Biochemist: An arginine on one of the target's helices stands out, surrounded by both acidic and hydrophobic side chains of a 66-residue minibinder. The target is a MerR family transcriptional regulator from unclassified Alphaproteobacteria, possibly just one domain of it.

Target: MIDSVPSDRSRFYSVAELANEFSLTSQGIRFYEESGLIAPARVGRTRVFNYQDRARLVLIQRLRRLGFSIEAIREYLSLYKADETGAAQYRRGLERIAERIRELEGKRRDLEETLAGLHTLEVEAKERLDRALLEESKRQRNKNTNGKLARRSS

Starting binder: MTAKEILEEARERLEAIFADGTPEEREAGFDAAIIRVMALAFENGISQSQLFDALYDLQQIEDELN

The two are predicted to dock like this:
Amino acid sequence: MIDSVPSDRSRFYSVAELANEFSLTSQGIRFYEESGLIAPARVGRTRVFNYQDRARLVLIQRLRRLGFSIEAIREYLSLYKADETGAAQYRRGLERIAERIRELEGKRRDLEETLAGLHTLEVEAKERLDRALLEESKRQRNKNTNGKLARRSS
Amino acid sequence: MTAKEILEEARERLEAIFADGTPEEREAGFDAAIIRVMALAFENGISQSQLFDALYDLQQIEDELN
Repeated sequence: MIDSVPSDRSRFYSVAELANEFSLTSQGIRFYEESGLIAPARVGRTRVFNYQDRARLVLIQRLRRLGFSIEAIREYLSLYKADETGAAQYRRGLERIAERIRELEGKRRDLEETLAGLHTLEVEAKERLDRALLEESKRQRNKNTNGKLARRSS
Repeated sequence: MTAKEILEEARERLEAIFADGTPEEREAGFDAAIIRVMALAFENGISQSQLFDALYDLQQIEDELN
């Protein structure tokens, strides 16, 4: 299957072709370039996108649909250093991984603290609701009893 | 894992989803396949160039399945 899939790695795309194919505006694609997410080549003043630029655009669109911010996407792509091999690639990758782990661990701690606080509020709110419903039920029962006694006395 | 093996795993997952999935499930399945390929590529030291080769091929596979 993969070997039979048409793949034209020698093809180049214009902004208009990519915009049309992916239902984007040309301004939308330029925004991704200005944001540092894609870097097409130039032929004169014209942007020229190769097959890897197209794949990058697809990735960006999918991650955006998943709710990733522009900054998050740029950070994740920076973890994949171009054209390096061996120890230097792994050293740089480990540095970026460690930094990302520290950042995500901090966000996780903040989230965990928020969830714990919400769970505490939920327990307290449920207890107050239960007490309020019990008091309302007692008042309704007492109100009905007083009303029954008052009506019979009348 | 090689880039080819990563793509083969992603293809198998897409085929399963596309066999019975609604259009919405297929979209979500493709998104999941992208994330899976990125994670496996990172774990296996795949270069950025190899990552985008794989992602390009993944989209061609999706087009074929649609």

Structural biologist: That is the target's R62, on a largely helical surface facing the binder's second and third helices. Every structure and every shift in binding here is computed, with no measurement to confirm it.

Biochemist: What does E27D do, in the binder's second helix?

Structural biologist: It is predicted to improve binding and becomes the working design. Aspartate keeps glutamate's salt bridges to target R62 and R65, while binder D31 leaves target L66 and binder E62 loses its bridge to R62. These contacts don't explain the gain.

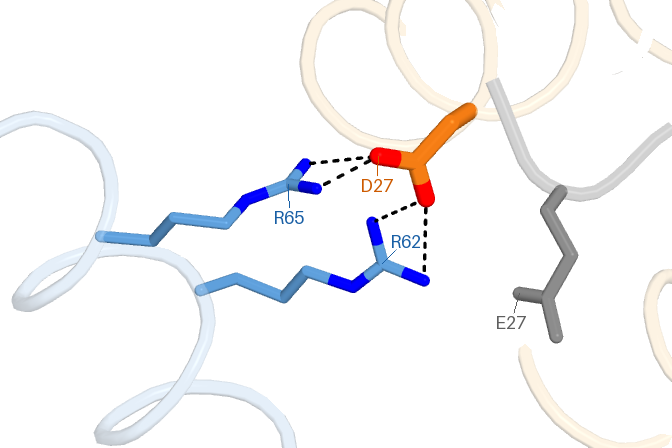
E27D, with the old side chain gray, the new one orange, and target R62 and R65 blue. Only one of the repeated predictions is pictured each time, with dashes for its possible hydrogen bonds; the discussion ignores those that don't recur across predictions.

Biochemist: And L51A, in the third helix?

Structural biologist: Predicted affinity is much lower. Leucine rests against target Y80, whereas alanine has no lasting contact with the target, probably leaving a gap beside the ring.

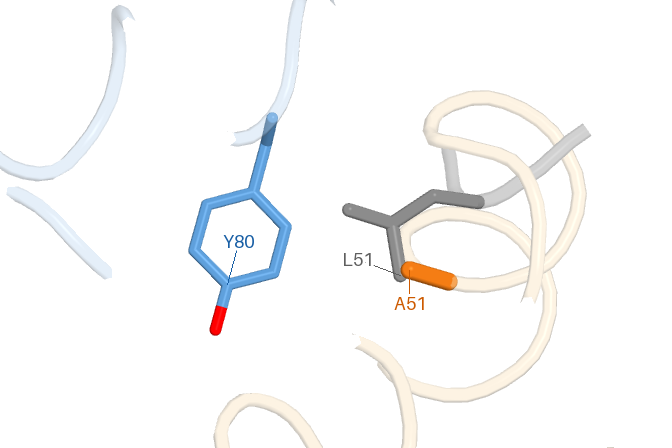
L51A beside target Y80.

Biochemist: What about S47H, in the loop between those helices?

Structural biologist: Predicted binding is essentially unchanged, so serine stays. Serine only grazes target Y80, and histidine merely brushes Y80 and D83, apparently adding little.

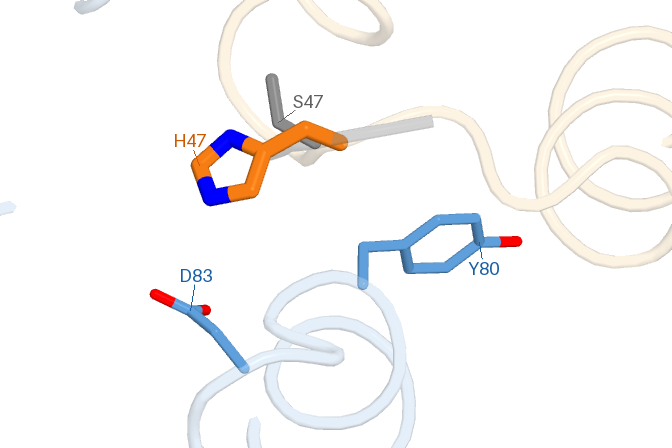
S47H with target Y80 and D83.

Biochemist: How does I61F fare, in the third helix?

Structural biologist: Predicted affinity is about the same, and the swap is dropped. Isoleucine skims target V5, and phenylalanine finds no consistent partner, suggesting a peripheral position.

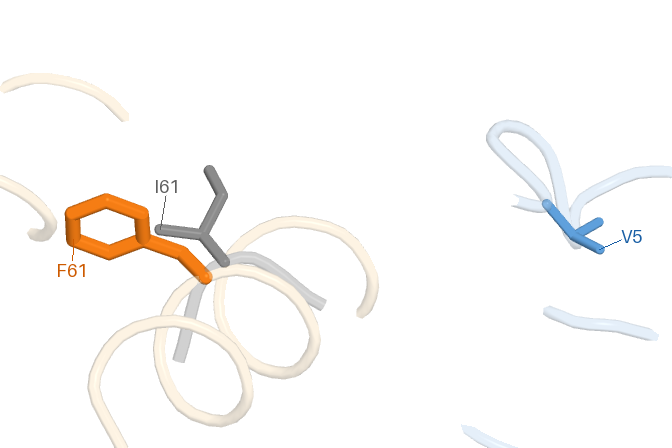
I61F near target V5.

Biochemist: And F52Q, in the same helix?

Structural biologist: It is predicted to destabilize the complex severely. Phenylalanine nestles among target Q52, A55, R56, L59 and L77. The variant cannot be placed reliably, so I can only infer that a polar amide suits this largely nonpolar pocket poorly.

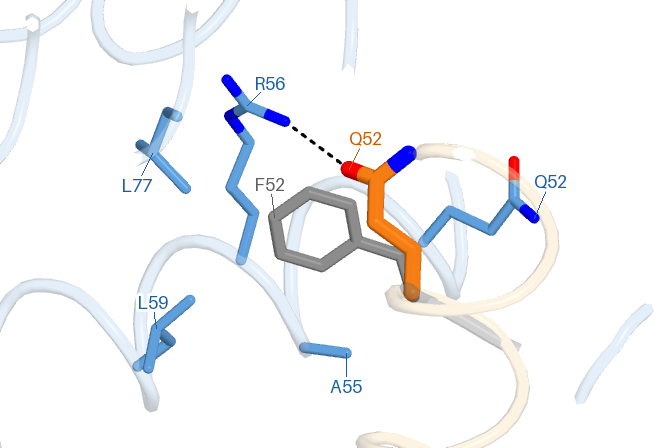
F52Q with target Q52, A55, R56, L59 and L77.

Biochemist: What happens with D31W, in the second helix?

Structural biologist: Predicted affinity falls sharply. In the working design, aspartate forms salt bridges with target R62 and R65. Tryptophan instead lies against R62, L63 and L66, and that packing seems a poor trade for charge pairing.

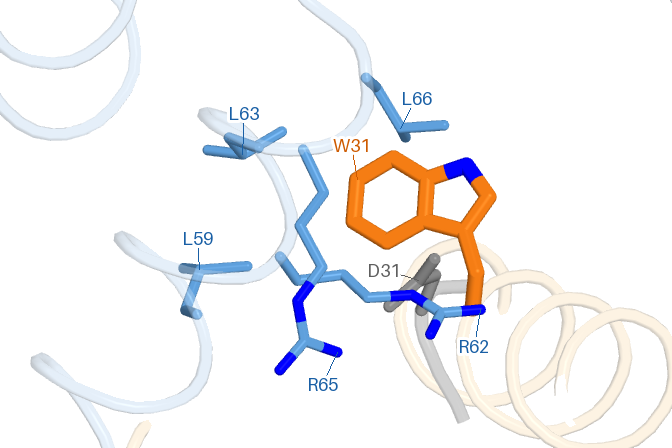
D31W among target L59, R62, L63, R65 and L66.

Biochemist: And D57M, in the third?

Structural biologist: That is predicted to impair binding. A salt bridge to target R9 gives way to nonpolar contact with target V5, which apparently cannot compensate, even with binder E62 regaining its bridge to target R62.

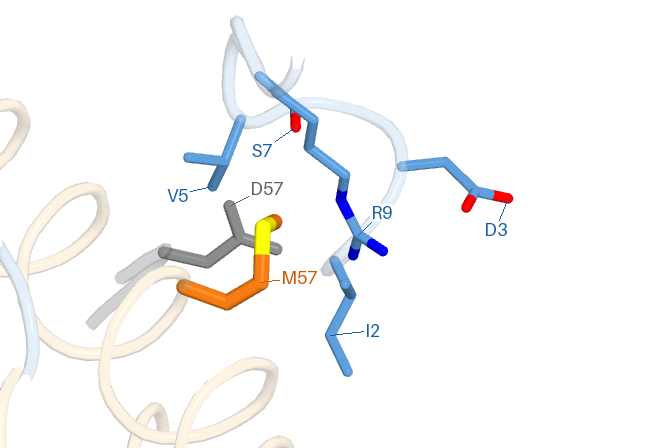
D57M with target I2, D3, V5, S7 and R9.

Biochemist: What about Y56K, next door?

Structural biologist: Predicted affinity is far lower. Tyrosine leans on target S7 and Y51 and hydrogen-bonds to the backbone of target D8. The lysine variant has no trustworthy modelled arrangement, but losing the ring and adding positive charge near target arginines could both hurt.

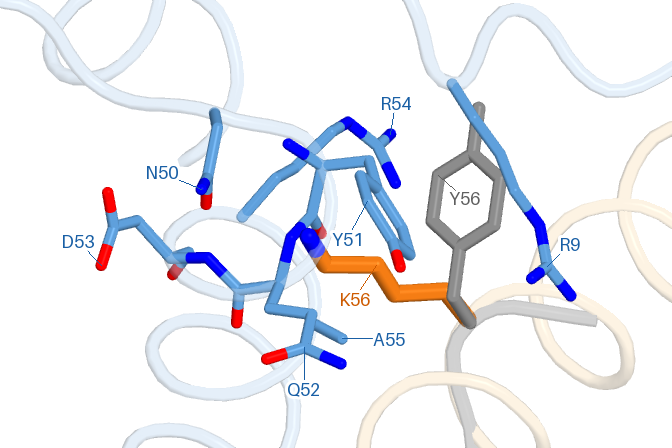
Y56K laid onto the earlier design's pose, with target R9, N50, Y51, Q52, D53, R54 and A55.

Biochemist: Back at binder position 51, what does L51Q do?

Structural biologist: It is predicted to destabilize the complex greatly. Glutamine still meets target Y80, though binder Y56 loses its hydrogen bond to target D8. Together with alanine, this suggests the position needs both reach and hydrophobic character.

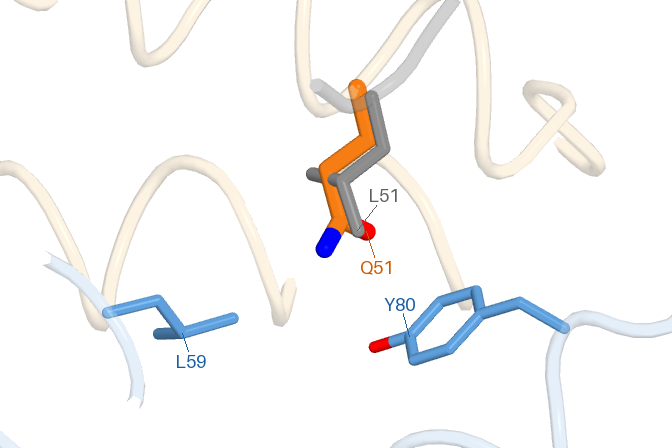
L51Q with target L59 and Y80.

Biochemist: And F52L?

Structural biologist: Predicted affinity holds roughly level, and phenylalanine stays. Leucine keeps target Q52 and R56 but gives up A55, L59 and L77, while binder D31 and E62 recover their starting contacts. Given the glutamine result, hydrophobicity may matter more here than aromaticity.

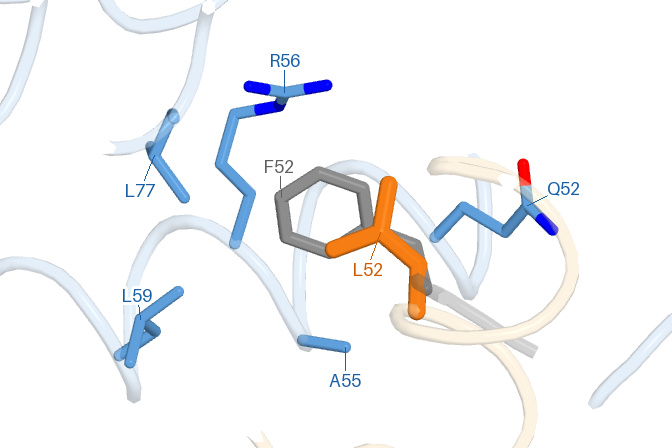
F52L among target Q52, A55, R56, L59 and L77.

Biochemist: How about F30W, in the second helix?

Structural biologist: It is predicted to impair binding severely. Phenylalanine lies against target R62. The larger indole may not fit there, but the variant's placement is too uncertain to tell.

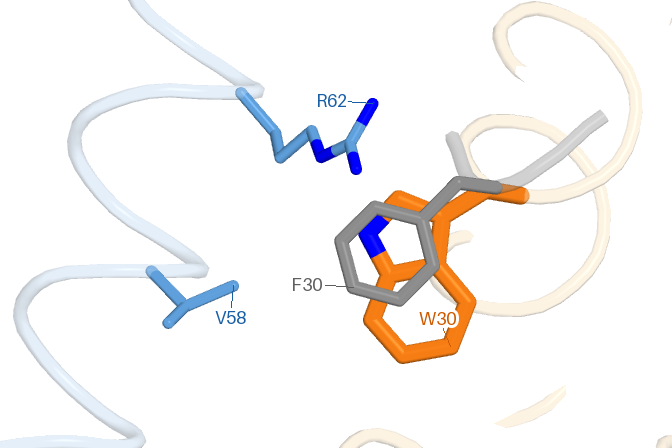
F30W with target V58 and R62.

Biochemist: And L55Y, in the third?

Structural biologist: Predicted affinity drops steeply. In the working design, leucine only lightly contacts target A55 and L59. No dependable binding geometry emerges for tyrosine, so crowding by its longer, hydroxyl-tipped side chain is just a guess.

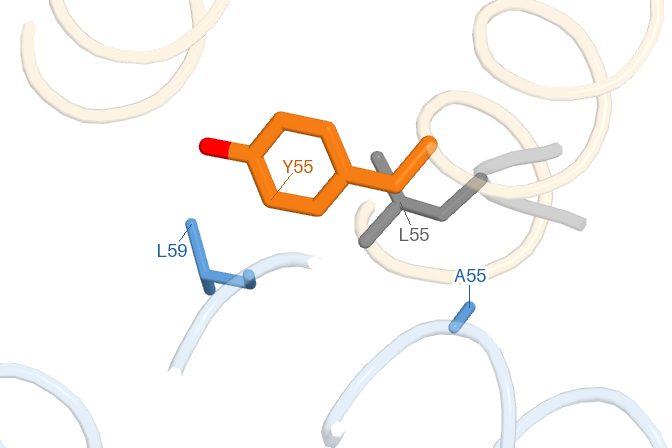
L55Y beside target A55 and L59.

Biochemist: What does Y56W do?

Structural biologist: It is predicted to stabilize the complex, and joins E27D in the working design. Tryptophan gives up tyrosine's hydrogen bond and its contact with target S7, but fits against target D8, R9, Y51 and R54. A broad indole plausibly suits the flat surfaces of tyrosine and arginine.

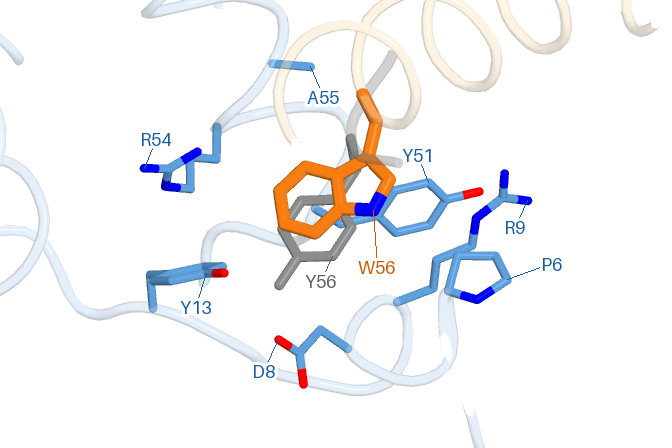
Y56W with target P6, D8, R9, Y13, Y51, R54 and A55.

Biochemist: What if D27E now restores the original glutamate?

Structural biologist: Predicted affinity is lower, so aspartate stays. Here glutamate pairs with target R62 but loses R65. It reaches both in the starting binder, so that loss is at most a partial explanation, but both comparisons favor the shorter acid.

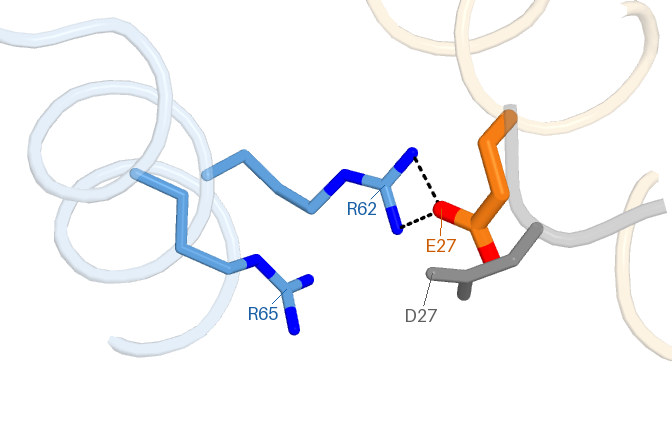
D27E facing target R62 and R65.

Biochemist: And F42L, in the second helix?

Structural biologist: Predicted affinity is higher, and the working design takes up this swap. Leucine contacts target L79 and Y80 just as phenylalanine does, while binder M38 gains contact with target L63. The smaller side chain may let the helix settle more snugly.

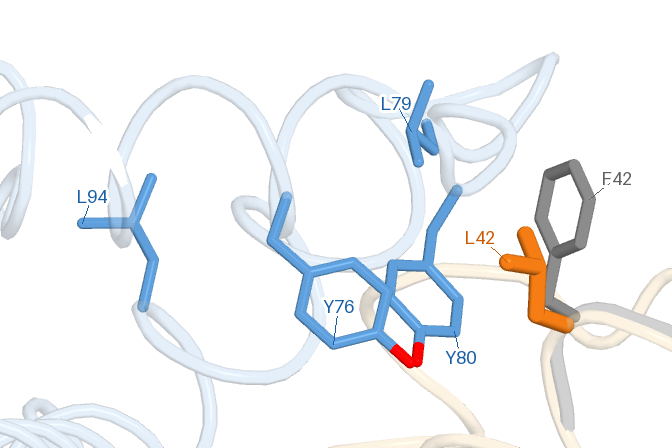
F42L with target Y76, L79, Y80 and L94.

Biochemist: What about S49D, early in the third helix?

Structural biologist: It is predicted to destabilize the complex. The backbone hydrogen bond to target Q52 survives, but serine's side-chain bonds to target Q52 and D83 disappear. Aspartate cannot donate as the hydroxyl does, and may repel D83.

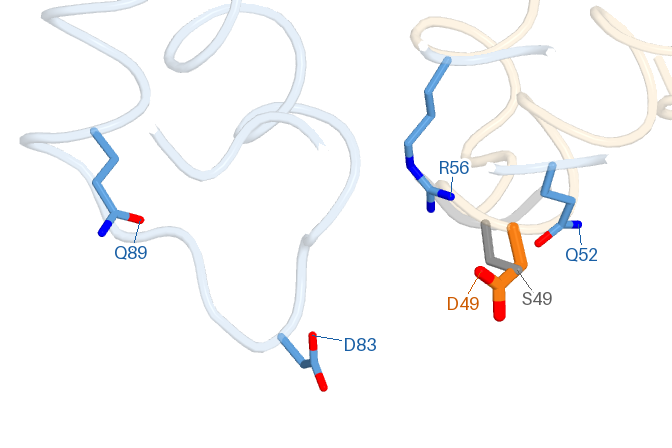
S49D near target Q52, R56, D83 and Q89.

Biochemist: And Q59K, farther along?

Structural biologist: The swap is predicted to impair binding. Glutamine touches target A55 and V58 and hydrogen-bonds to the A55 backbone. Lysine retains only V58 and brings positive charge close to target R62, probably adding repulsion to the cost of the lost bond.

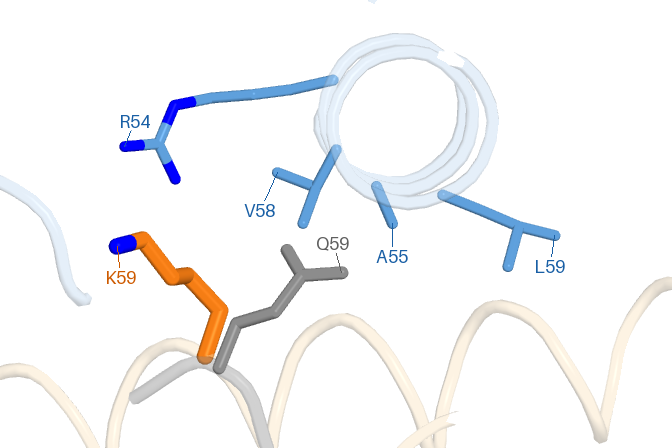
Q59K with target R54, A55, V58 and L59.

Biochemist: How does M38I fare, in the second helix?

Structural biologist: Predicted affinity is much lower. Isoleucine preserves contact with target L59 and Y76 and the backbone hydrogen bond to target Y80, but misses L63. Methionine's long, flexible chain presumably reaches where a branched one cannot.

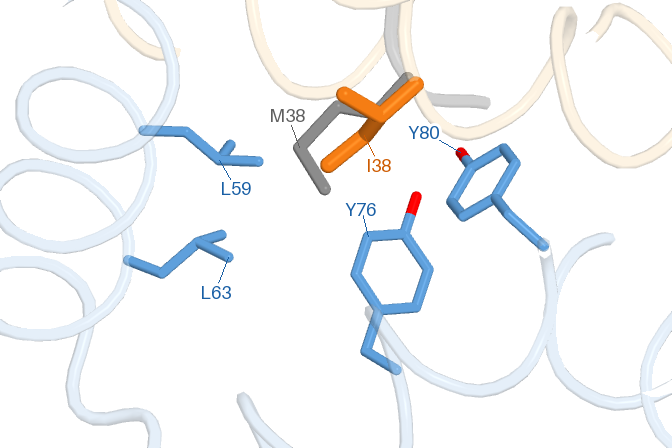
M38I, with the old binder laid onto the new pose, beside target L59, L63, Y76 and Y80.

Biochemist: And I34Q, a turn earlier?

Structural biologist: Predicted binding hardly moves, so isoleucine stays. Contact shifts from target R62 to L59, and binder M38 loses target L63. That loss looks tolerable here, so it may not fully explain the M38I result.

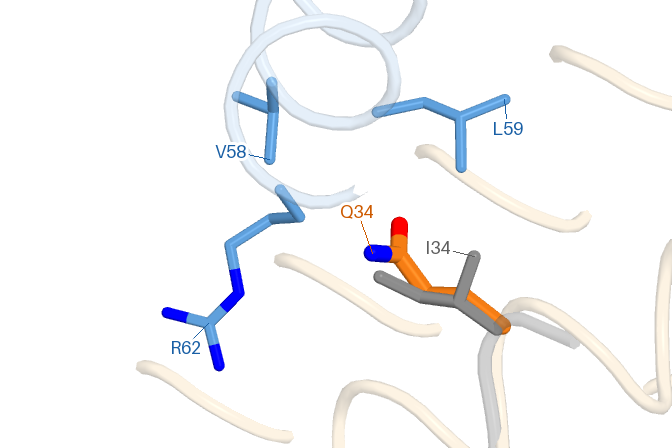
I34Q with target V58, L59 and R62.

Biochemist: Which design comes out best overall?

Structural biologist: E27D/F42L/Y56W, with much higher predicted affinity than the starting binder and a confidently modelled interface.

Its sequence: MTAKEILEEARERLEAIFADGTPEERDAGFDAAIIRVMALALENGISQSQLFDALWDLQQIEDELN

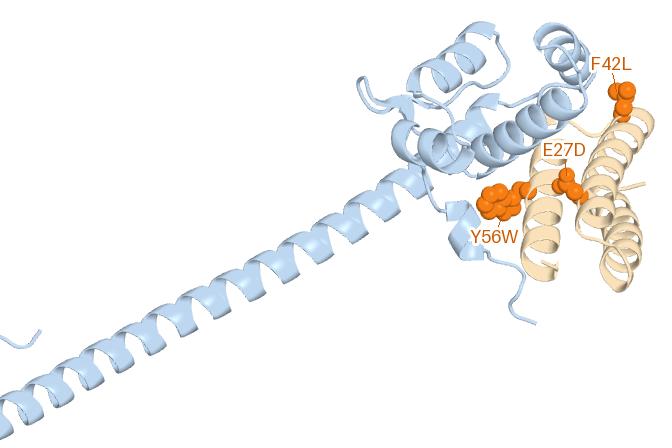
The whole final complex, with the target pale blue, the binder pale orange and the E27D/F42L/Y56W side chains as orange spheres.

Biochemist: So what does this target want from a binder?

Structural biologist: The predictions favor acids facing its arginines: binder D27 and D31 for target R62 and R65, and binder D57 for target R9. They also favor well-fitted hydrophobic side chains, with binder F30 against target R62, flexible M38 and compact L55 by target L59, and L42 and L51 around target Y80. Binder position 52 accepts phenylalanine or leucine, and position 56 does best with tryptophan among the residues tried. Neutral hydrogen-bond donors suit binder positions 49 and 59, while 34, 47 and 61 tolerate their swaps.

On the binder, the predictions argue against trading the acids at 31 and 57 for hydrophobic contact, putting glutamine at 51 or 52, shrinking 51, branching 38, or enlarging 30 or 55. They likewise disfavor lysine at 56 or 59, near the target's arginines, and an acid at 49, beside the target's D83.